The target was an outer membrane beta-barrel protein from Campylobacter geochelonis, or possibly one domain of it. The site spanned several strands and nearby loops, where aliphatic and aromatic side chains lay among acidic ones.

Target sequence: MKNLLVKSALVAIMLGSSAFAQSPFFGVYGGYSKSKLDADSVGSIDDKRASLGIKGGYDFDNFRVYGAYEYGLKGSISESGVLANGPYDSKLEWKRHNFLVGADLTPKVGNDFKFLAGVYAGYSLLDLKADLNFGANSYSETDRVGGFIYGAKVGGIYSVNANNELEFGYRYDKANYDSISNGDIDVDESNHGPYIGYNYKF

Starting minibinder, 73 residues: MKDKKDFLKFLKFVLKVMMKKAVKKYFKKKKKKDDIDDDDIEKLEKKYEKYLDEKLDKLIDELEEEIEKEEKQ

The two are predicted to dock like this:
Amino acid sequence: MKNLLVKSALVAIMLGSSAFAQSPFFGVYGGYSKSKLDADSVGSIDDKRASLGIKGGYDFDNFRVYGAYEYGLKGSISESGVLANGPYDSKLEWKRHNFLVGADLTPKVGNDFKFLAGVYAGYSLLDLKADLNFGANSYSETDRVGGFIYGAKVGGIYSVNANNELEFGYRYDKANYDSISNGDIDVDESNHGPYIGYNYKF
Amino acid sequence: MKDKKDFLKFLKFVLKVMMKKAVKKYFKKKKKKDDIDDDDIEKLEKKYEKYLDEKLDKLIDELEEEIEKEEKQ
Repeated sequence: MKNLLVKSALVAIMLGSSAFAQSPFFGVYGGYSKSKLDADSVGSIDDKRASLGIKGGYDFDNFRVYGAYEYGLKGSISESGVLANGPYDSKLEWKRHNFLVGADLTPKVGNDFKFLAGVYAGYSLLDLKADLNFGANSYSETDRVGGFIYGAKVGGIYSVNANNELEFGYRYDKANYDSISNGDIDVDESNHGPYIGYNYKF
Repeated sequence: MKDKKDFLKFLKFVLKVMMKKAVKKYFKKKKKKDDIDDDDIEKLEKKYEKYLDEKLDKLIDELEEEIEKEEKQ
């Protein structure tokens, strides 16, 4: 993890020192997505949730490269009720931390507008919390598992002025968390939904 | 109904995996602390894992059965 992050930062520094025209940039973004956890041969669950992220990189006018940290807020499913033999309560919650690198094509399509199409990949840490209460029995566990994540996005960028941009689009990604069961069962998370963001170009 | 059963099936899977990891962690600490032989600790670990798996299966099956009874009334 640390060595990969350092190597990624060194690559970004070397690209920024090239003789090509570029602007360093920093952005913040938020989105709303449908998150689906799928365990092969067992089933799937889903929920809608927000995400928040920060990114930084270099803009070369027609394309850009960046690194990002993104926090996927809690998705959850719960079931509860009162049965003849007592109440029950069950809940599964999941959230994630993404460490991403990405590259976007950003061709100009109007005076202040660029089209955006890009890909990203990285590493995701999924936090899981599971609770079950029924009768005298109570189970509660938490876990954190990691996995490779990759995705794509399409959208647009509106330039307010030379230094300030609004970005919006739609994204899809998939993360593999097979390590949750030591590889015995394939576990994936997919996410898709709209996002908006703000970029500052130096 | 069907969504509840699918959710409980998924929840059972997640709990089994998490409990197995917790049991392994507990007995690794106990092996170190009490200097227990590898074969002995492995037997205790597997026995406790099996016990918890059976209890969780029974609990989820009872819960599903009671939910089905309420929905048929």

All structures were predicted, and every statement about binding rests on a computed assessment of their interfaces, not on measurement.

The binder met the site with two helices. On helix 1, F7 lay against the target's I77 to E79 and S90 to L92, F10 against its L37 to A39, G43 to I45 and L92, and M18 and K21 near its D143. Helix 2 covered the target's L83, Y88, L132, F134 and Y139. Mutations were always made in the binder, on the best design so far, called the baseline.

The first design combined L11F, K55L and E70D and was predicted to bind more weakly. L11 had rested on the target's A130 and L132, K55 had grazed its N137 and Y139, and E70 had touched its L83 and hydrogen-bonded to the backbone of its A84. The variant could not be placed reliably, so crowding by phenylalanine and the shorter reach of aspartate were only possible explanations.

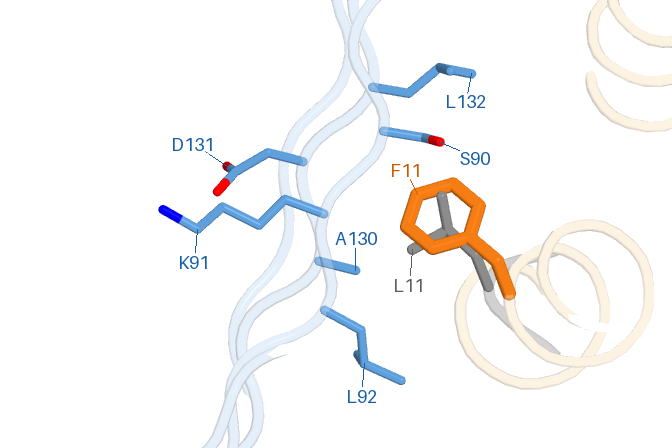
L11F near target residues L92, A130 and L132, with the old side chain gray, the new one orange and the target's residues blue. Dashes in these pictures mark polar contacts in a single prediction; the discussion ignores those that don't recur across predictions.

Together, L8N, V17F and L63Q were predicted to destabilize the complex severely. L8 had only brushed the target's S90, whereas V17 had sat against its I180 and S181, and L63 against its Y88 and F134. No dependable pose emerged. Putting a polar amide on that aromatic pair, or a large ring in place of valine, could each have been costly.

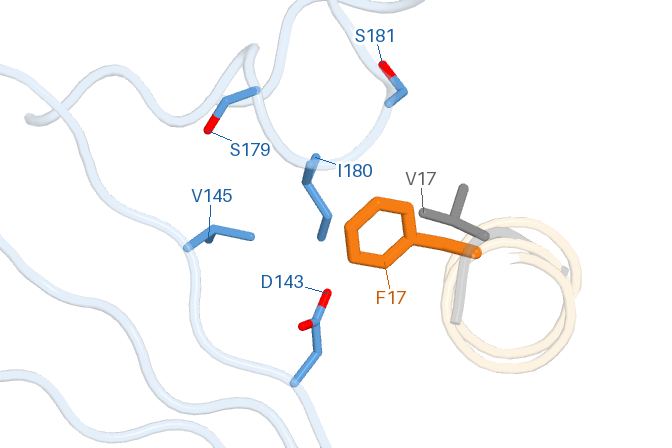
V17F, laid onto the earlier design's pose, near target residues S179, I180 and S181.

K21R was predicted to boost binding. Lysine on helix 1 had formed a salt bridge with the target's D143. Arginine kept it, added a hydrogen bond to the backbone of the target's S179 and leaned on its I180. The broad guanidinium group can donate hydrogen bonds in several directions, which probably let it serve strand and loop at once. This design became the baseline.

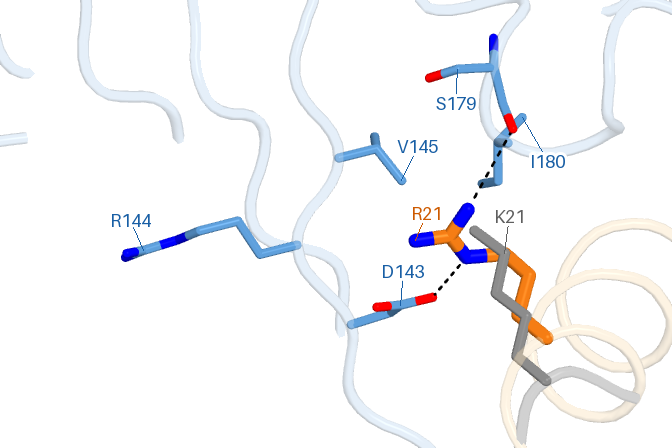
K21R near target residues D143, S179 and I180.

With K4E, F7K and L63Q, the design was a far poorer predicted binder. Its position on the target was uncertain, but each mutation had a plausible cost. K4E put a negative charge beside the target's E79, F7K removed the ring lying across the strands at its I77 and L92, and L63Q again weakened the nonpolar match to its Y88 and F134.

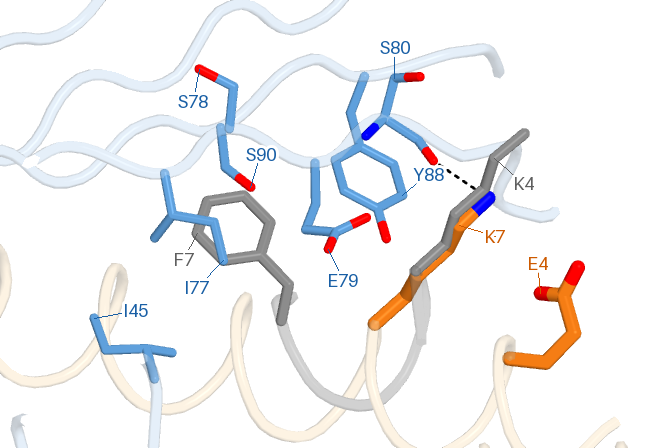
F7K and K4E near target residues I77, S78, E79 and S90.

K16F, M18F and the reversion R21K were jointly predicted to diminish binding. Position 16 made no lasting contact with either side chain. F18 retained methionine's contacts with the target's L128 and E141 to D143 and also reached its I180. K21 kept the salt bridge to the target's D143 but lost arginine's hold on the loop. That loss was a likely contributor, since lysine had already compared unfavorably with arginine here.

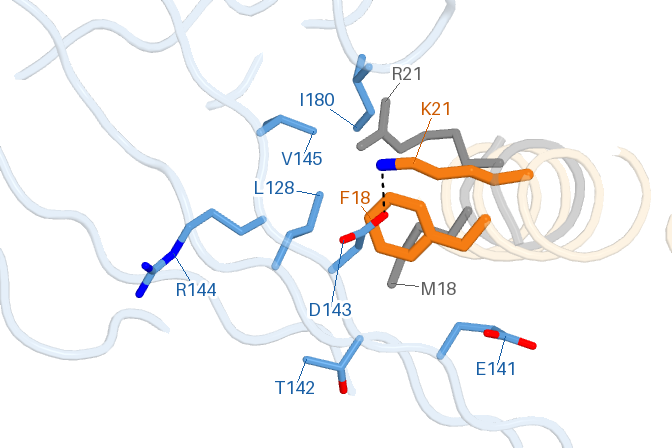
M18F and R21K near target residues L128, E141, D143 and I180.

The combination of R21V, K24Y and E70V was predicted to bind much more weakly and gave no trustworthy pose. Valine could supply neither R21's salt bridge to the target's D143 nor the side-chain hydrogen bonds that R21 and E70 had made to target loops. K24 had scarcely reached the target's N182, so the valines seemed the likelier cause.

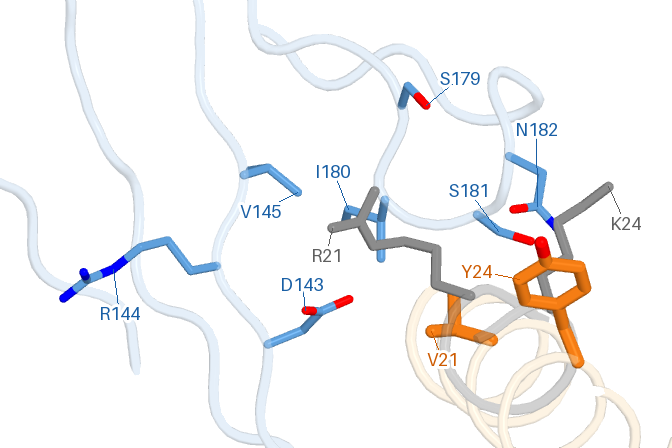
R21V and K24Y near target residues D143, S179 and N182.

F10D was predicted to destabilize the complex greatly. The phenylalanine had covered the target's L37, A39, G43, S44, I45 and L92, a mostly nonpolar patch. Aspartate is small, charged and costly to remove from water, so it presumably could neither fill this space nor tolerate burial. This single mutation was enough to leave the model without a reliable pose.

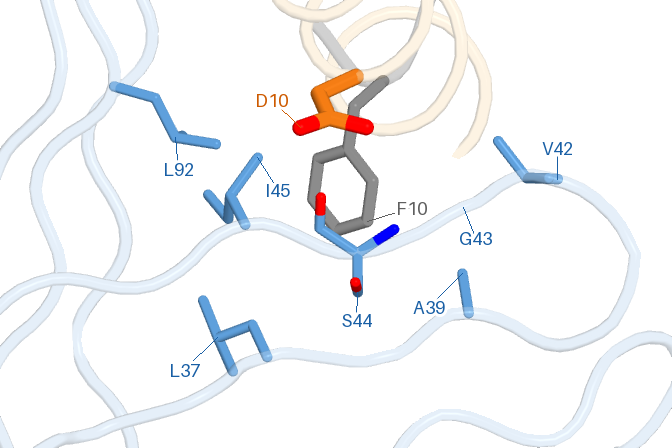
F10D, laid onto the earlier design's pose, near target residues L37, A39, I45 and L92.

K24L left predicted binding essentially unchanged. Like lysine, leucine only skimmed the target's N182. At this margin of helix 1, the charge apparently mattered little and a hydrophobic group found little to cover. The baseline kept K24.

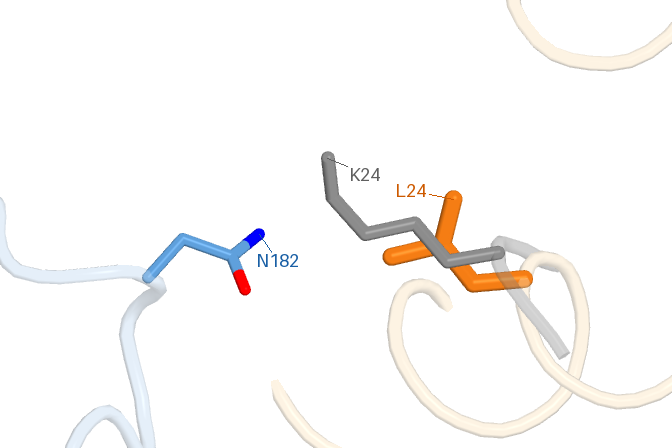
K24L beside target residue N182.

A design carrying M18R, R21E and L63E was a much poorer predicted binder, with no settled placement. M18R put a charge where methionine had lain on the target's L128 and E141 to D143. R21E turned the partner of the target's D143 into a like charge, and L63E brought a carboxylate to its Y88 and F134. Repulsion and charge burial were reasonable suspects, though their effects could not be separated.

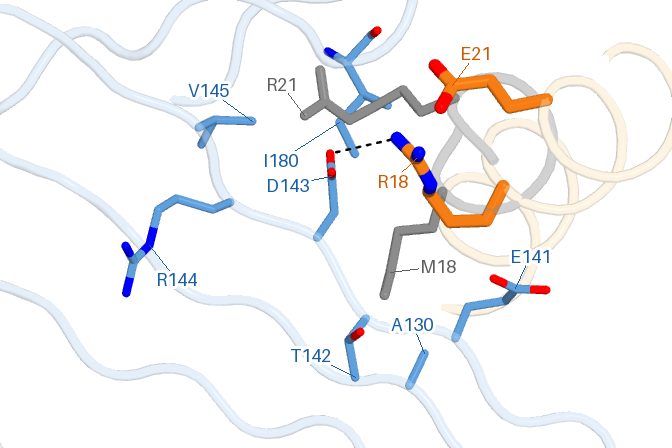
M18R and R21E near target residues E141, T142, D143 and I180.

F10Y was predicted to diminish binding. Tyrosine preserved the ring's contacts and even hydrogen-bonded to the backbone of the target's L37, while the binder's L11 lost touch with the target's A130. The new bond may not have repaid the cost of desolvating a hydroxyl, or the extra bulk may have nudged the helix. An added hydrogen bond was no guarantee of a better design.

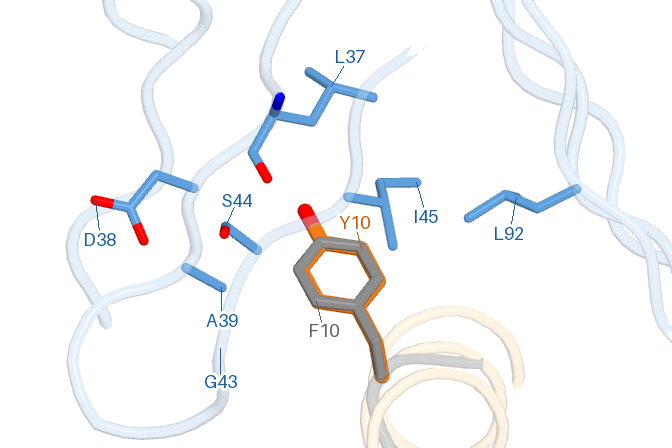
F10Y near target residues L37, A39, I45 and L92.

L8I, K9R and F10H together were predicted to weaken binding sharply. The first two were conservative changes, at positions that had grazed the target's S90 and rested on its V42, respectively. Histidine put a smaller, more polar ring in the patch around the target's L37 and I45. With no reliable pose to inspect, suspicion fell on F10H because the other polar replacements there had also fared poorly.

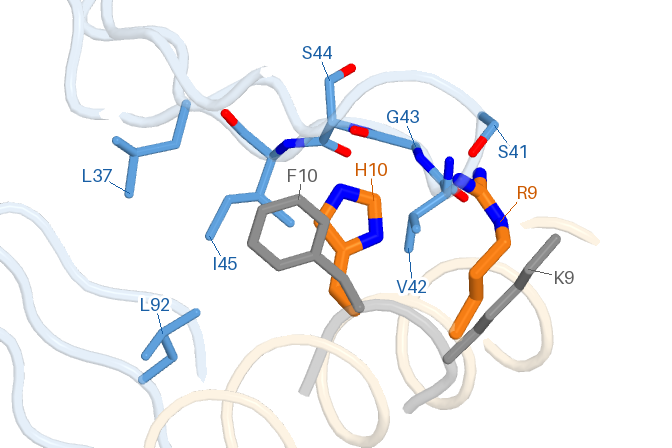
F10H and K9R, laid onto the earlier design's pose, near target residues L37, V42 and I45.

V17Q was predicted to stabilize the complex. Valine on helix 1 had touched the target's I180, and glutamine instead reached its D184 and I185. Meanwhile the binder's F13 lost contact with the target's V187, and the binder's L15 with the target's A130 and L132. A flexible polar side chain may have suited this loop edge, but the contacts did not clearly explain the gain. Q17 joined R21 in the baseline.

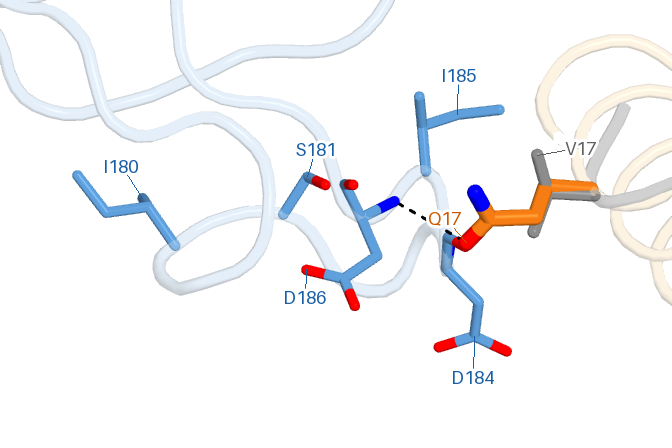
V17Q near target residues I180, D184 and I185.

The design with D6K, A22H and L59V was predicted to bind more tightly. Where D6 had made no persistent contact, K6 hydrogen-bonded to the backbone of the target's S44. H22, like alanine, hardly touched the target's E141. On helix 2, the smaller V59 kept the target's N137 and Y139 but gave up its L132 and F134. Elsewhere, the binder's L15 gained the target's A130, L132 and Y139, while the binder's L11 left that same L132 and its K25 lost a salt bridge to the target's D143. The new bond or the repacking could have helped, and all three mutations were carried forward.

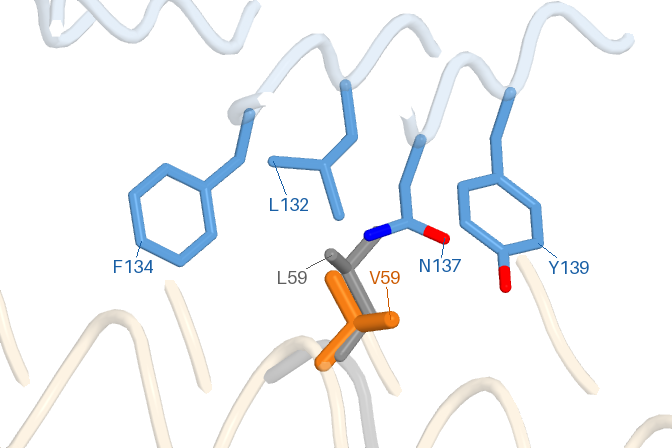
L59V near target residues L132, F134, N137 and Y139.

K4A made no appreciable difference to predicted binding. Alanine still touched the target's E79, and the binder's H22 settled against the target's E141. Lysine had formed no salt bridge here, which may explain why its charge was dispensable. The mutation was not retained.

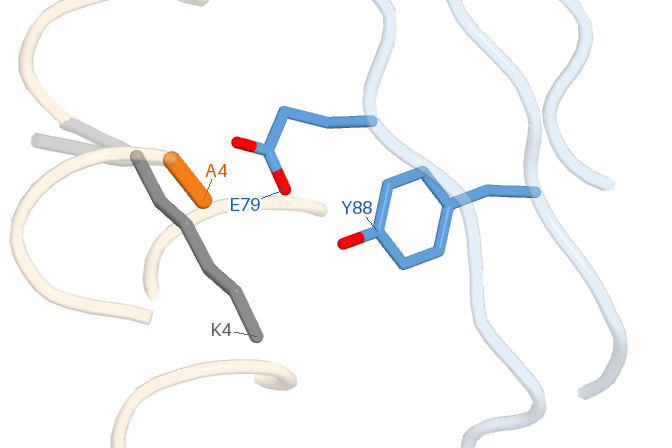
K4A near target residues E79 and Y88.

F7S yielded a poorer predicted binder. Phenylalanine had spanned the target's I77 to E79 and S90 to L92, whereas serine merely brushed its I77 and E79. The binder's L11, F13 and R21 picked up contacts with the target's L132, V187 and R144 backbone, respectively, but these apparently could not replace a broad ring lying across the strands.

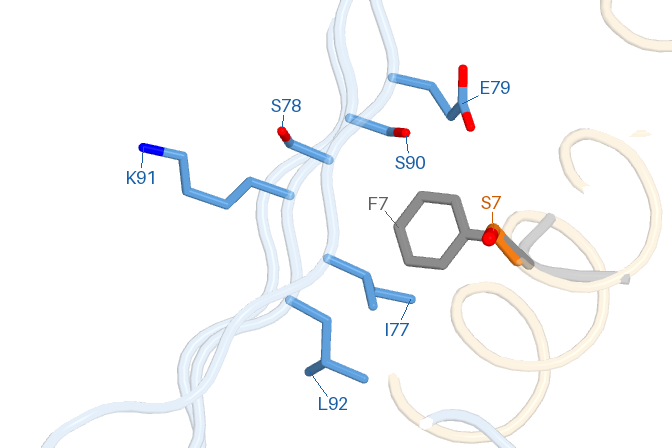
F7S near target residues I77, E79, S90 and L92.

M18I, H22K and E70Q were together predicted to boost binding. I18 stayed on the target's E141 to D143 but no longer reached its L128. K22 formed a salt bridge with the target's E141, which histidine had barely met. Q70 remained on the target's L83, and its hydrogen bond went to the backbone of the target's V82 instead of A84. The binder's F13 also regained the target's V187, while its V59 lost the target's Y139. The salt bridge was an attractive explanation, although no design tested it alone. All three mutations entered the baseline.

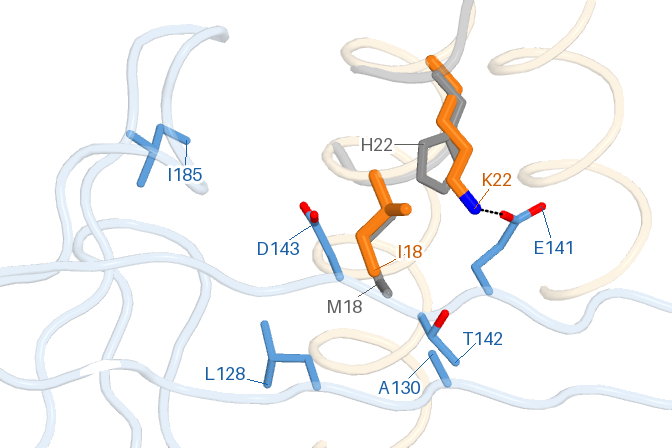
M18I and H22K near target residues E141, T142 and D143.

K55H was predicted to destabilize the complex. Lysine on helix 2 had only grazed the target's N137 and Y139, and histidine made a hydrogen bond to that tyrosine. The contacts therefore did not account for the outcome. Losing a positive charge near an acidic surface might have mattered, as it might have in the design containing K55L.

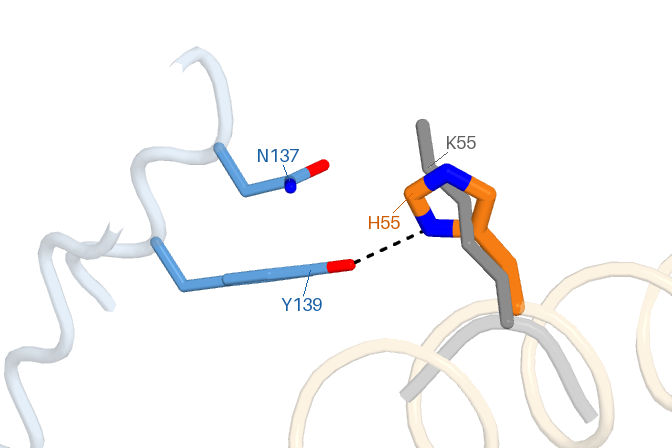
K55H near target residues N137 and Y139.

With D3K, predicted binding stayed about the same. Neither side chain made lasting contact with the target, which probably explained why reversing the charge did so little. The binder's E62 lost its contact with the target's F134 without evident cost, and the baseline was kept.

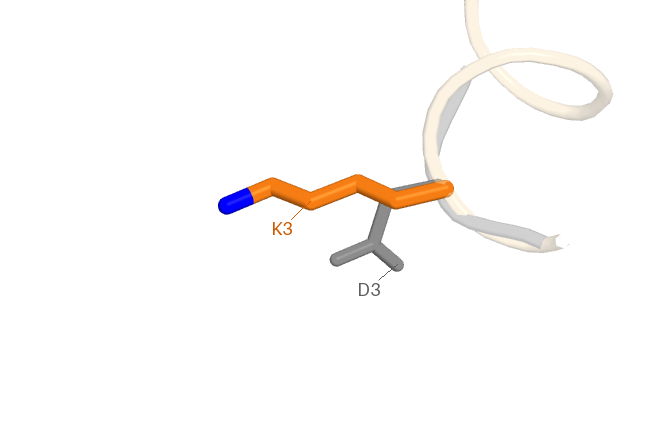
D3K, with no target residue close enough to be drawn.

The best design overall was thus the one made with M18I, H22K and E70Q. It differed from the start by D6K, V17Q, M18I, K21R, A22K, L59V and E70Q, had a confidently modelled interface and was predicted to bind far more tightly.

Final sequence: MKDKKKFLKFLKFVLKQIMKRKVKKYFKKKKKKDDIDDDDIEKLEKKYEKYLDEKLDKVIDELEEEIEKQEKQ

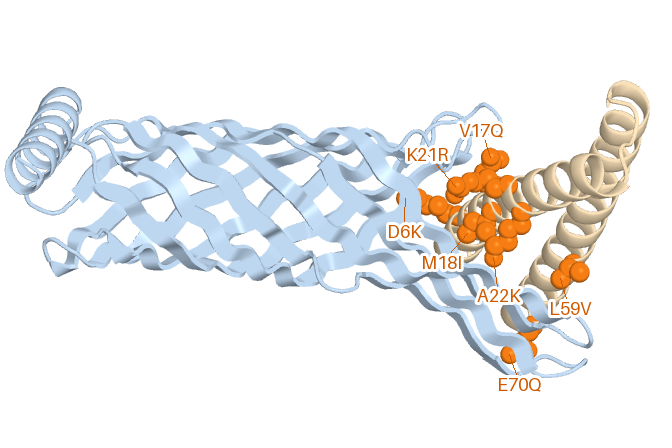
The whole final complex, with the target pale blue, the binder pale orange and side chains that differ from the start as orange spheres.

The predictions favored a nonpolar core with well-placed polar groups around it. On helix 1, phenylalanine was preferred at position 10, over the target's L37, I45 and L92, and at position 7, across the strands bearing its I77 and L92. Arginine at 21 suited the target's D143 and neighboring loop, and glutamine was preferred to valine at 17. Isoleucine at 18 and lysine at 22, beside the target's E141, were supported only as part of a combination, as were K6, V59 and Q70. On helix 2, the predictions favored keeping lysine at 55 and, less directly, leucine at 63 against the target's Y88 and F134.

Binder positions 3, 4 and 24 tolerated the single mutations tried. The changes to avoid, by these predictions, were small or polar replacements for the two phenylalanines and, judging from combined mutations, removal of the positive charge facing the target's D143 or addition of polar groups against its aromatic patch.